# Mutational analysis of a nanobody designed against a *Lysobacter* recombinase

The target was a recombinase family protein from an unclassified *Lysobacter*, possibly a single domain of it.

Target sequence: MSIINDALRIAIYCQSAQTDADYIAYQREGVRKVIDRCTSGEVEVEHYSDDGLDVDRDARPGFQRLLADAAGGTIDCIAVTGWNRLAASELGVQMLARFFRKHGVLVVECRLREGLVVRLAA

Starting nanobody, numbered sequentially along the chain: QVQLQESGGGLVQAGGSLRLSCAASGHDISDYSIGWFRQAPGKEREFVGAINLIDGSTSYADSVKDRFTISRDNAKNTVYLEMNNLKPEDTAVYYCAASLFVGGLLGKRAVYPYWGQGTQVTVSS

Predicted complex (target, then binder):
Amino acid sequence: MSIINDALRIAIYCQSAQTDADYIAYQREGVRKVIDRCTSGEVEVEHYSDDGLDVDRDARPGFQRLLADAAGGTIDCIAVTGWNRLAASELGVQMLARFFRKHGVLVVECRLREGLVVRLAA
Amino acid sequence: QVQLQESGGGLVQAGGSLRLSCAASGHDISDYSIGWFRQAPGKEREFVGAINLIDGSTSYADSVKDRFTISRDNAKNTVYLEMNNLKPEDTAVYYCAASLFVGGLLGKRAVYPYWGQGTQVTVSS
């Protein structure tokens, strides 16, 4: 029976400007592998995705749900293959980083090729 | 793989001081964050404090703030927990742990895949 715990609530966000379910799956699996390596296994994962939707030109339902949940206090950490999945510009990154910090949410980049380093991008 | 070993525990009178060491081997820890946790009998393991070894920033649980200080010696690949004005409530097994995370999540046990074996600290009245 699980008791009140310190489980890390992770939102995995995947995005592709082109419709490509395999690329979305590739991102998801890669991010999950980094999480598994870099945590003690006490994590809860929720998945968010926007397949075939451009970061700066399209409304992204998955991203909008991510923002709402972050503001609602249900997410500790957003894991992405890169900040470029969330924002298209340096200003956009800074604005989102400020938003997530305000709501106590850490954004981590999970570098797939190196498989190695979970870093806070600011 | 990072391997951690705590040392420096022991018996101390209330109001006393003690310094714990967390020696790392296997990898250079200069890109890691190191957290200190403690577990008293019958209780869950709780966060004490952490240091981000990249920039040297530290954070502490409210119960130990202003009494405990975390420092490091990169040449020895070692982190220290200096405990002052010890209280019987500080009695616990103290663990160090290493994380690739930085920032505000370091109080969560889930972000630490590497743990030491623990060292006992006993504070007598």
């Amino acid at each position: 029976m699980s008791i009140i715990n310190d489980a890390l609530r992770i939102a995995i966000y995947c995005q592709s400007a082109q419709t490509d379910a395999d690329y979305i799956a590739y991102q998801r699996e890669g991010v999950r592998k980094v999480i598994d390596r870099c945590t003690s296994g006490e994590v809860e994962v929720e998945h968010y995705s926007d397949d075939g939707l451009d970061v700066d030109r399209d409304a992204r339902p998955g991203f909008q749900r991510l923002l709402a949940d972050a503001a609602g206090g249900t997410i500790d950490c957003i894991a992405v293959t890169g900040w470029n999945r969330l924002a298209a510009s340096e200003l956009g990154v800074q604005m989102l980083a400020r938003f997530f910090r305000k709501h106590g949410v850490l954004v981590v980049e999970c570098r797939l090729r190196e498989g190695l380093v979970v870093r806070l991008a600011a | 793989q990072v391997q951690l070993q705590e040392s420096g525990g022991g018996l101390v009178q209330a109001g006393g001081s003690l310094r714990l060491s967390c020696a790392a081997s296997g990898h250079d820890i200069s890109d890691y964050s190191i957290g200190w946790f403690r577990q008293a009998p019958g209780k869950e393991r709780e966060f004490v404090g952490a240091i981000n070894l990249i920039d040297g920033s530290t954070s502490y649980a409210d119960s130990v703030k202003d009494r405990f200080t975390i420092s490091r010696d990169n040449a020895k690949n070692t982190v220290y927990l200096e405990m002052n004005n010890l209280k019987p409530e500080d009695t616990a097994v103290y663990y160090c742990a290493a994380s690739l995370f930085v920032g505000g999540l370091l109080g969560k046990r889930a972000v630490y895949p590497y743990w030491g074996q623990g060292t006992q600290v006993t504070v007598s009245s």

All structures and binding outcomes described here were predicted computationally, not measured.

## 1. Mutant P113L

The starting nanobody served as the initial baseline. P113L replaced a proline in its CDR3 loop that lay against target Cys38. Predicted binding was reduced, and the mutation was not kept. The mutant could not be placed reliably on the target, so its contacts were unknown. Leucine may have been too bulky for the space beside Cys38.

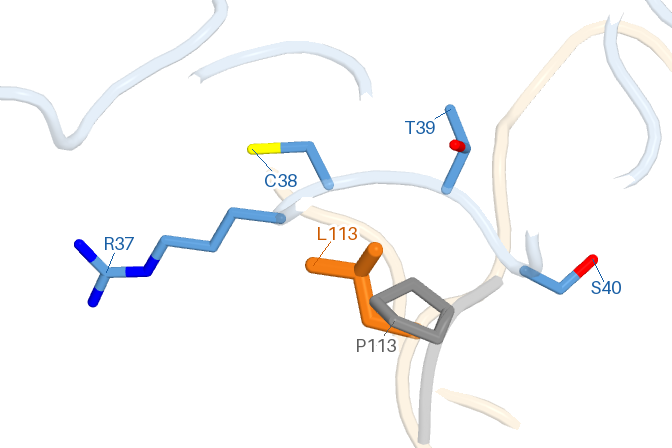
P113L laid onto the baseline pose near target Arg37, Cys38, Thr39 and Ser40, with the old side chain gray, the new one orange and target residues blue. Each close-up shows one of several predicted models, with close polar atoms joined by dashes; the discussion ignores those that don't recur across predictions.

## 2. Mutant N52D/R109Q

Binder Asn52, in CDR2, had no persistent contact with the target, whereas Arg109, in CDR3, formed a salt bridge with target Asp6. Predicted affinity increased greatly, and N52D/R109Q became the baseline.

Asp52 also stayed clear of the target, and Gln109 only grazed target Ser40. Elsewhere, binder Ile54, Phe101 and Val102 gained packing against target Leu120, Leu116 and Leu106, respectively, while binder Leu100 left Cys38 and Ala110 left Glu42. The added hydrophobic contact may have outweighed the lost salt bridge, although neither mutation could be credited alone.

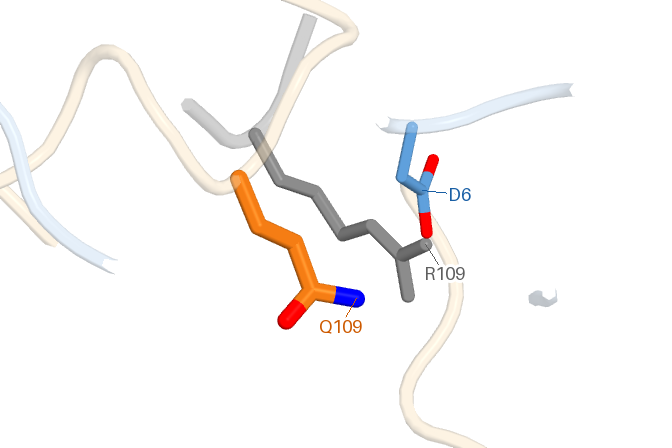
R109Q beside target Asp6.

## 3. Mutant G104N/A110K

Both mutations lay in CDR3. Gly104 had no regular partner, while Ala110 touched target Leu8 and shared a backbone-to-backbone hydrogen bond with Ser40. The mutant was a better predicted binder and was carried forward.

Asn104 found no partner either. Lys110 preserved the alanine's contacts, packed against target Glu42 and hydrogen-bonded to its backbone. A long aliphatic chain ending in a positive charge plausibly suited a surface with both leucine and glutamate, but its effect was not separated from that of G104N.

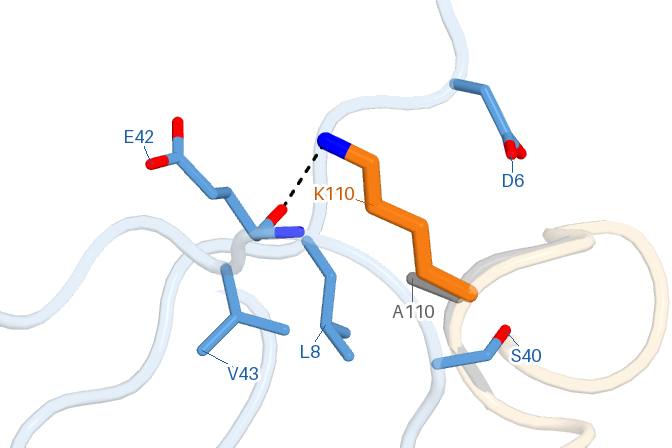
A110K among target Asp6, Leu8, Ser40, Glu42 and Val43.

## 4. Mutant K108N

Lys108, in CDR3, hydrogen-bonded to the backbone of target Ala7 and rested against Leu8. With K108N, predicted binding was much weaker, so the lysine was retained. No dependable pose emerged. Asparagine can also donate hydrogen bonds, but it is uncharged and was probably too short to reach the same backbone.

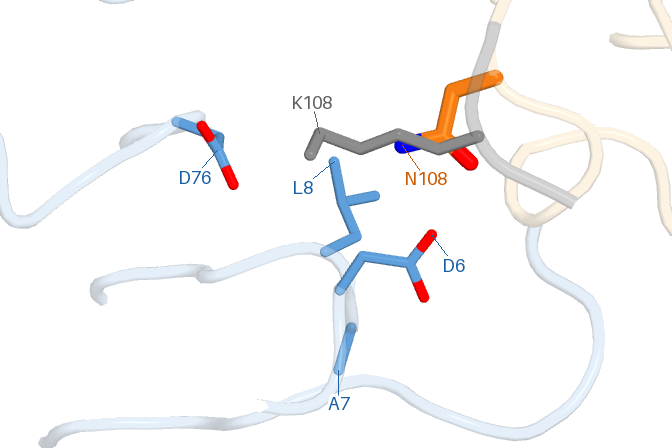
K108N near target Asp6, Ala7, Leu8 and Asp76.

## 5. Mutant K110R/V111P

Binder Lys110 engaged target Leu8, Ser40 and Glu42, and its neighbor Val111 also lay on Leu8. Predicted affinity decreased sharply, and the baseline stood. The mutant's position on the target was uncertain. Proline restricts the backbone and removes an amide hydrogen, which could have distorted the stretch beside Ser40, though the broader head of arginine might also have fitted poorly.

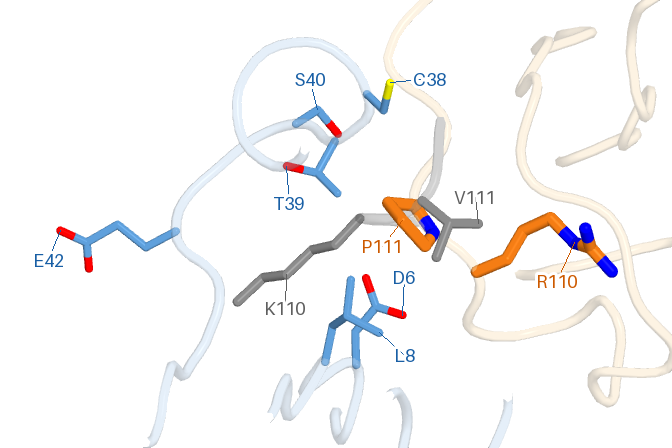
K110R/V111P superimposed on the baseline pose near target Asp6, Leu8, Cys38, Thr39, Ser40 and Glu42.

## 6. Mutant L100Q

In the baseline, CDR3 residue Leu100 packed against target Leu116. L100Q improved predicted binding and was incorporated into the baseline. Gln100 kept the Leu116 contact and added a hydrogen bond to the backbone of target Glu114. Its methylene groups apparently supplied enough nonpolar surface, while its amide could satisfy a backbone group in a way that leucine could not.

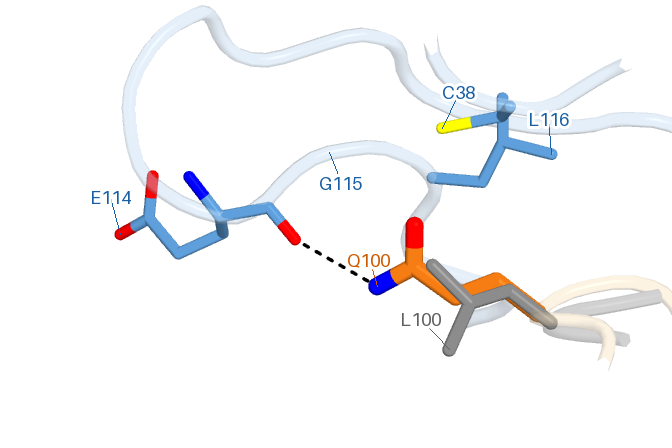
L100Q with target Cys38, Glu114, Gly115 and Leu116.

## 7. Mutant G107R

G107R placed a large, charged side chain at a CDR3 position that had no lasting target contact. Predicted binding was essentially unchanged, and the mutation was not adopted. Arg107 did not engage the target either, although binder Lys108 gained packing against target Ala7. The arginine probably faced solvent, where it mattered little.

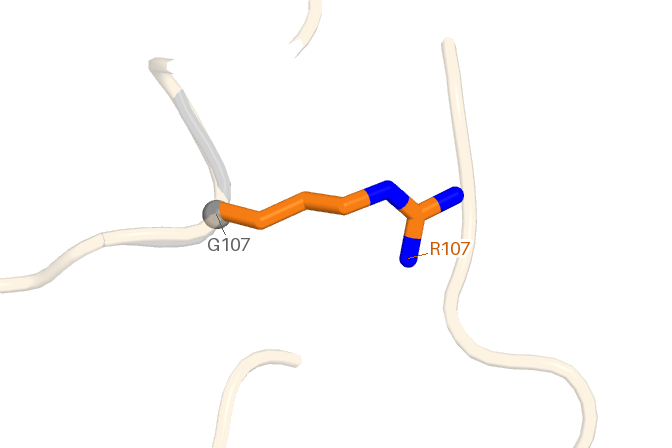
G107R, with no target residue close enough to be drawn.

## 8. Mutant Q100L/K110A

This mutant restored two starting residues. Binder Gln100 contacted target Glu114 and Leu116, and Lys110 contacted Leu8, Ser40 and Glu42. It was a far poorer predicted binder and was discarded.

Leu100 still touched Leu116 but lacked the hydrogen bond to Glu114, and Ala110 retained only the backbone bond with Ser40. Because the leucine-to-glutamine exchange alone had made a more moderate difference, the size of this loss suggested that the lysine side chain also contributed.

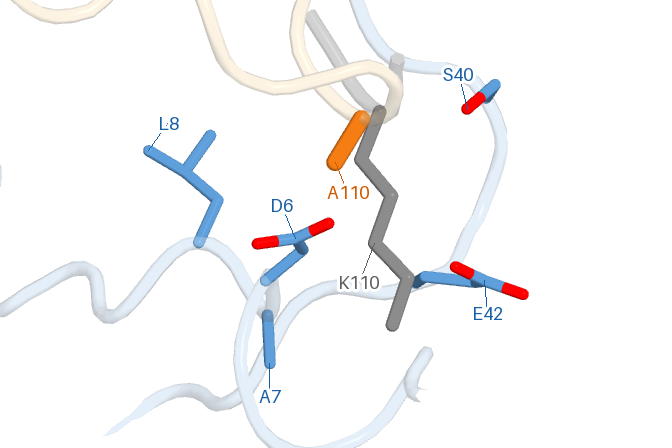
K110A near target Asp6, Ala7, Leu8, Ser40 and Glu42.

## 9. Mutant F101H

Phe101, in CDR3, sat against target Thr39 and Leu116. Predicted affinity decreased markedly with F101H, and phenylalanine was kept. The modelled complex was too uncertain to assign contacts. Histidine preserves a flat ring but is smaller and more polar, so it was probably a poor match for this largely hydrophobic site.

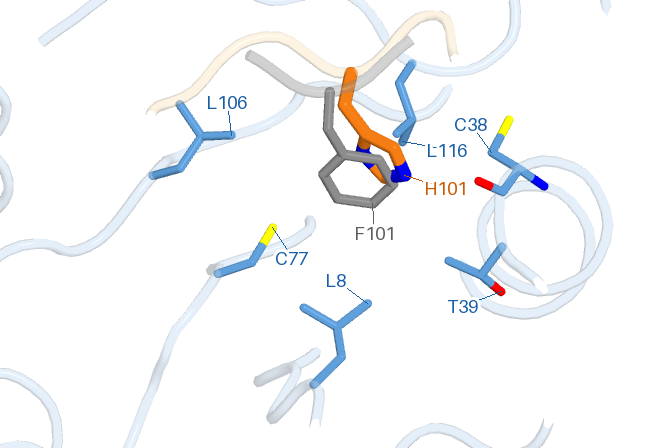
F101H laid onto the baseline pose among target Leu8, Cys38, Thr39, Cys77, Leu106 and Leu116.

## 10. Mutant V102Y/K110S

CDR3 residue Val102 packed against target Leu106 and Val118, while Lys110 lay across Leu8, Ser40 and Glu42. Predicted binding was strongly reduced, and neither mutation was kept.

Tyr102 maintained the valine's contacts and hydrogen-bonded to the backbone of target Val107. Ser110 kept the Ser40 bond and gained one to the Asp6 backbone, but lost Leu8 and Glu42. Binder Phe101 now touched Leu8, and binder Asn104 bonded to the backbone of target Gly104, whereas Gln100 lost its bond to Glu114. The new interactions apparently did not compensate for those lost at positions 100 and 110, though the responsible mutation was not isolated.

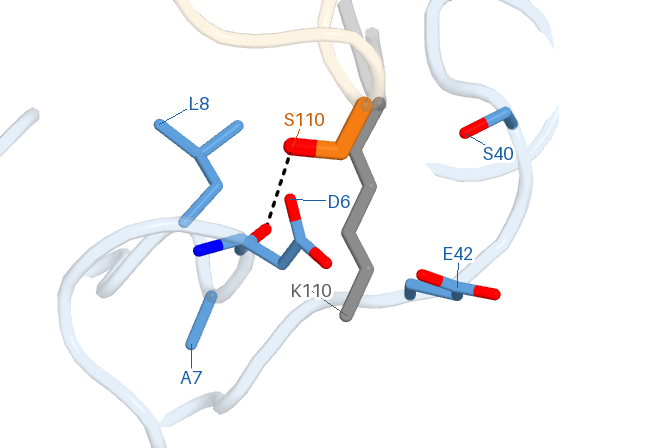
K110S beside target Asp6, Ala7, Leu8, Ser40 and Glu42.

## 11. Mutant K110Y/Y112H

Lys110, with its contacts to target Leu8, Ser40 and Glu42, was mutated together with CDR3 residue Tyr112, whose backbone hydrogen-bonded to Ser40. The pair was expected to reduce affinity substantially and was rejected. No reliable binding mode was found. A rigid, neutral ring may have been unable to replace the flexible lysine, or histidine may have disturbed the backbone beside Ser40.

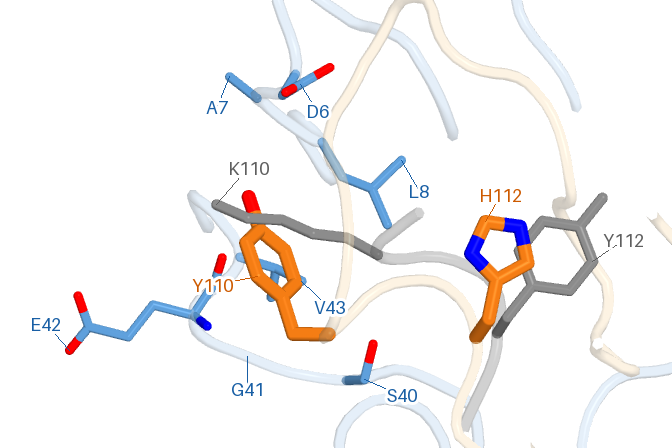
K110Y/Y112H superimposed on the baseline pose near target Asp6, Ala7, Leu8 and Ser40 to Val43.

## 12. Mutant I34M/P113A

Ile34, in CDR1, made no consistent target contact, and Pro113 touched target Cys38. Predicted affinity stayed about the same, so the baseline was retained. Met34 remained outside the interface, and Ala113 preserved the Cys38 contact. Together with P113L, this suggested that position 113 needed a small side chain more than the proline ring itself.

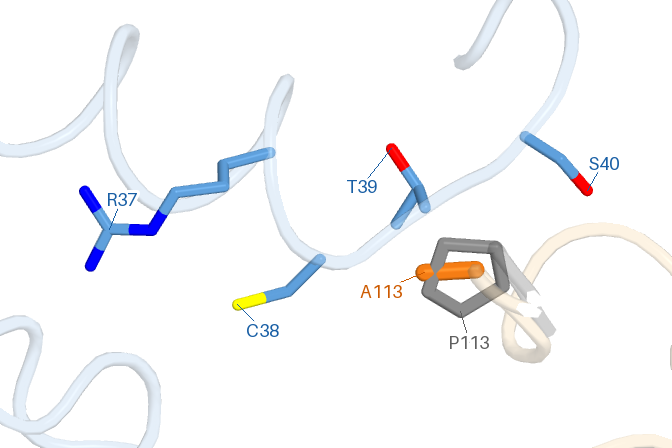
P113A near target Arg37, Cys38, Thr39 and Ser40.

## 13. Mutant V102F/K108L

Binder Val102 rested on target Leu106 and Val118, and Lys108 now hydrogen-bonded to the backbones of Asn5 and Ala7. Predicted binding was far weaker, and the mutant was set aside. Its pose could not be established. A leucine side chain cannot form those hydrogen bonds, and the loss echoed K108N, although crowding by Phe102 could also have contributed.

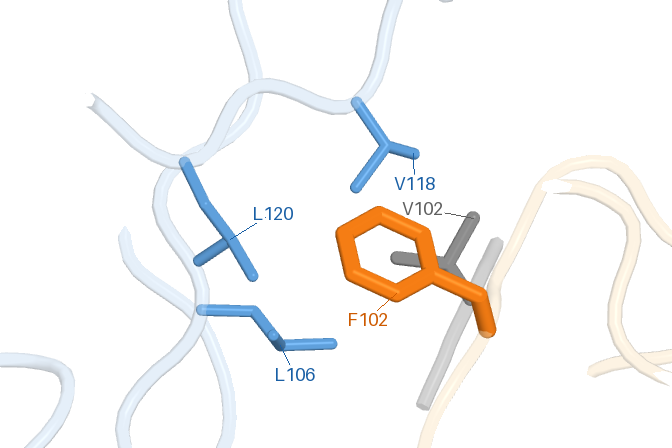
V102F with target Leu106, Val118 and Leu120.

## 14. Mutant F101D

F101D introduced a short, acidic side chain where binder Phe101 met target Thr39 and Leu116. The result was a much poorer predicted binder, which was not carried forward. No credible pose was obtained. Aspartate offers little nonpolar surface and is costly to bury, so this outcome, like that of F101H, pointed to a need for hydrophobic bulk.

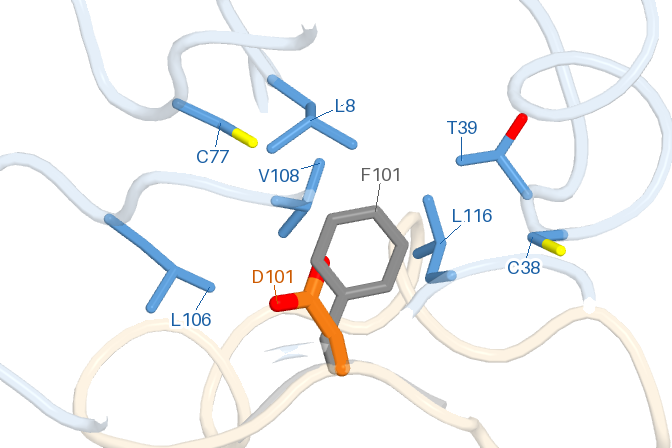
F101D laid onto the baseline pose among target Leu8, Cys38, Thr39, Cys77, Leu106, Val108 and Leu116.

## 15. Mutant L105I/Y112W

CDR3 residue Leu105 nestled against target Leu8, Asp76 and Leu106, while the Tyr112 backbone bonded to Ser40. Predicted affinity decreased steeply, leaving the baseline in place. The mutant had no well-defined placement. Isoleucine branches closer to the backbone than leucine, and tryptophan is larger than tyrosine, so either change of shape could have upset the loop's fit.

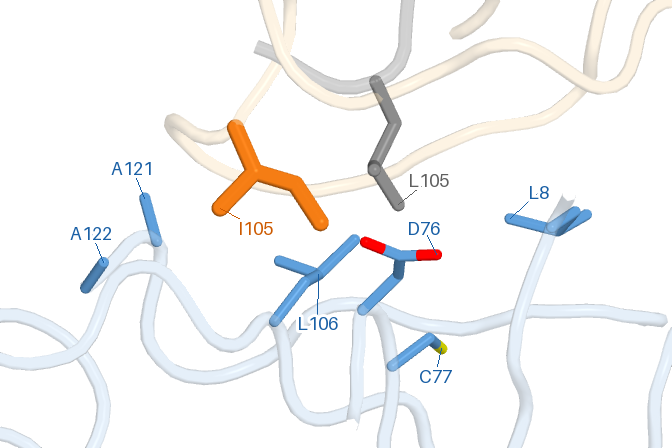
L105I superimposed on the baseline pose near target Leu8, Asp76, Cys77, Leu106, Ala121 and Ala122.

## 16. Mutant Q100H/K110S

Binder Gln100 bonded to the backbone of target Glu114 and touched Leu116, and Lys110 engaged Leu8, Ser40 and Glu42. Predicted binding was reduced, and the mutations were not adopted.

His100 packed against Cys38 and Leu116 but lost the Glu114 bond. Ser110 hydrogen-bonded to the backbones of Ser40 and Glu42 without the lysine's packing, and binder Lys108 lost its bonds to Asn5 and Ala7. Any of these losses could have accounted for the result.

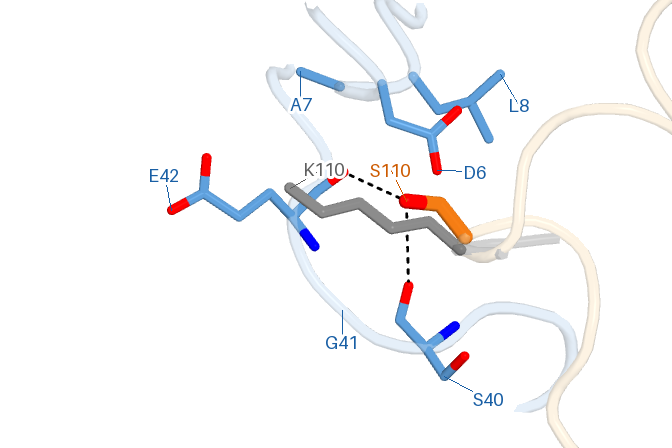
K110S near target Asp6, Ala7, Leu8, Ser40, Gly41 and Glu42.

## The best design and the preferences of the target

The best design was N52D/L100Q/G104N/R109Q/A110K. Its predicted binding was far stronger than that of the starting nanobody, and its interface was modelled with confidence.

Final sequence: QVQLQESGGGLVQAGGSLRLSCAASGHDISDYSIGWFRQAPGKEREFVGAIDLIDGSTSYADSVKDRFTISRDNAKNTVYLEMNNLKPEDTAVYYCAASQFVGNLLGKQKVYPYWGQGTQVTVSS

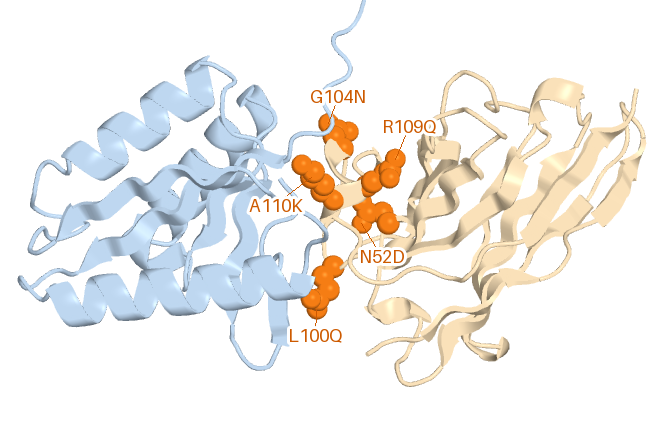
The final complex, with the target pale blue, the binder pale orange and side chains that differ from the start as orange spheres.

CDR3 carried the interface. The predictions favored a hydrophobic center of binder Phe101, Val102 and Leu105, covering target Leu8, Thr39, Leu106, Leu116 and Val118, with binder Val111 also on Leu8. Around it, they favored long polar side chains able to reach the target backbone: Gln100 for Glu114, Lys108 for Asn5 and Ala7, and Lys110 for Glu42. The backbone of binder residues 109, 110 and 112 bonded to target Ser40, and a small residue at 113 suited Cys38. The salt bridge from position 109 to Asp6 was dispensable, and position 107 tolerated arginine without benefit.

Single mutations indicated that polar replacements for Phe101, asparagine at 108 and leucine at 113 should be avoided. The predictions also disfavored aromatic residues at 102, isoleucine at 105, proline at 111 and the replacements tried for Lys110 and Tyr112, although these were examined only in pairs and their individual costs remained uncertain.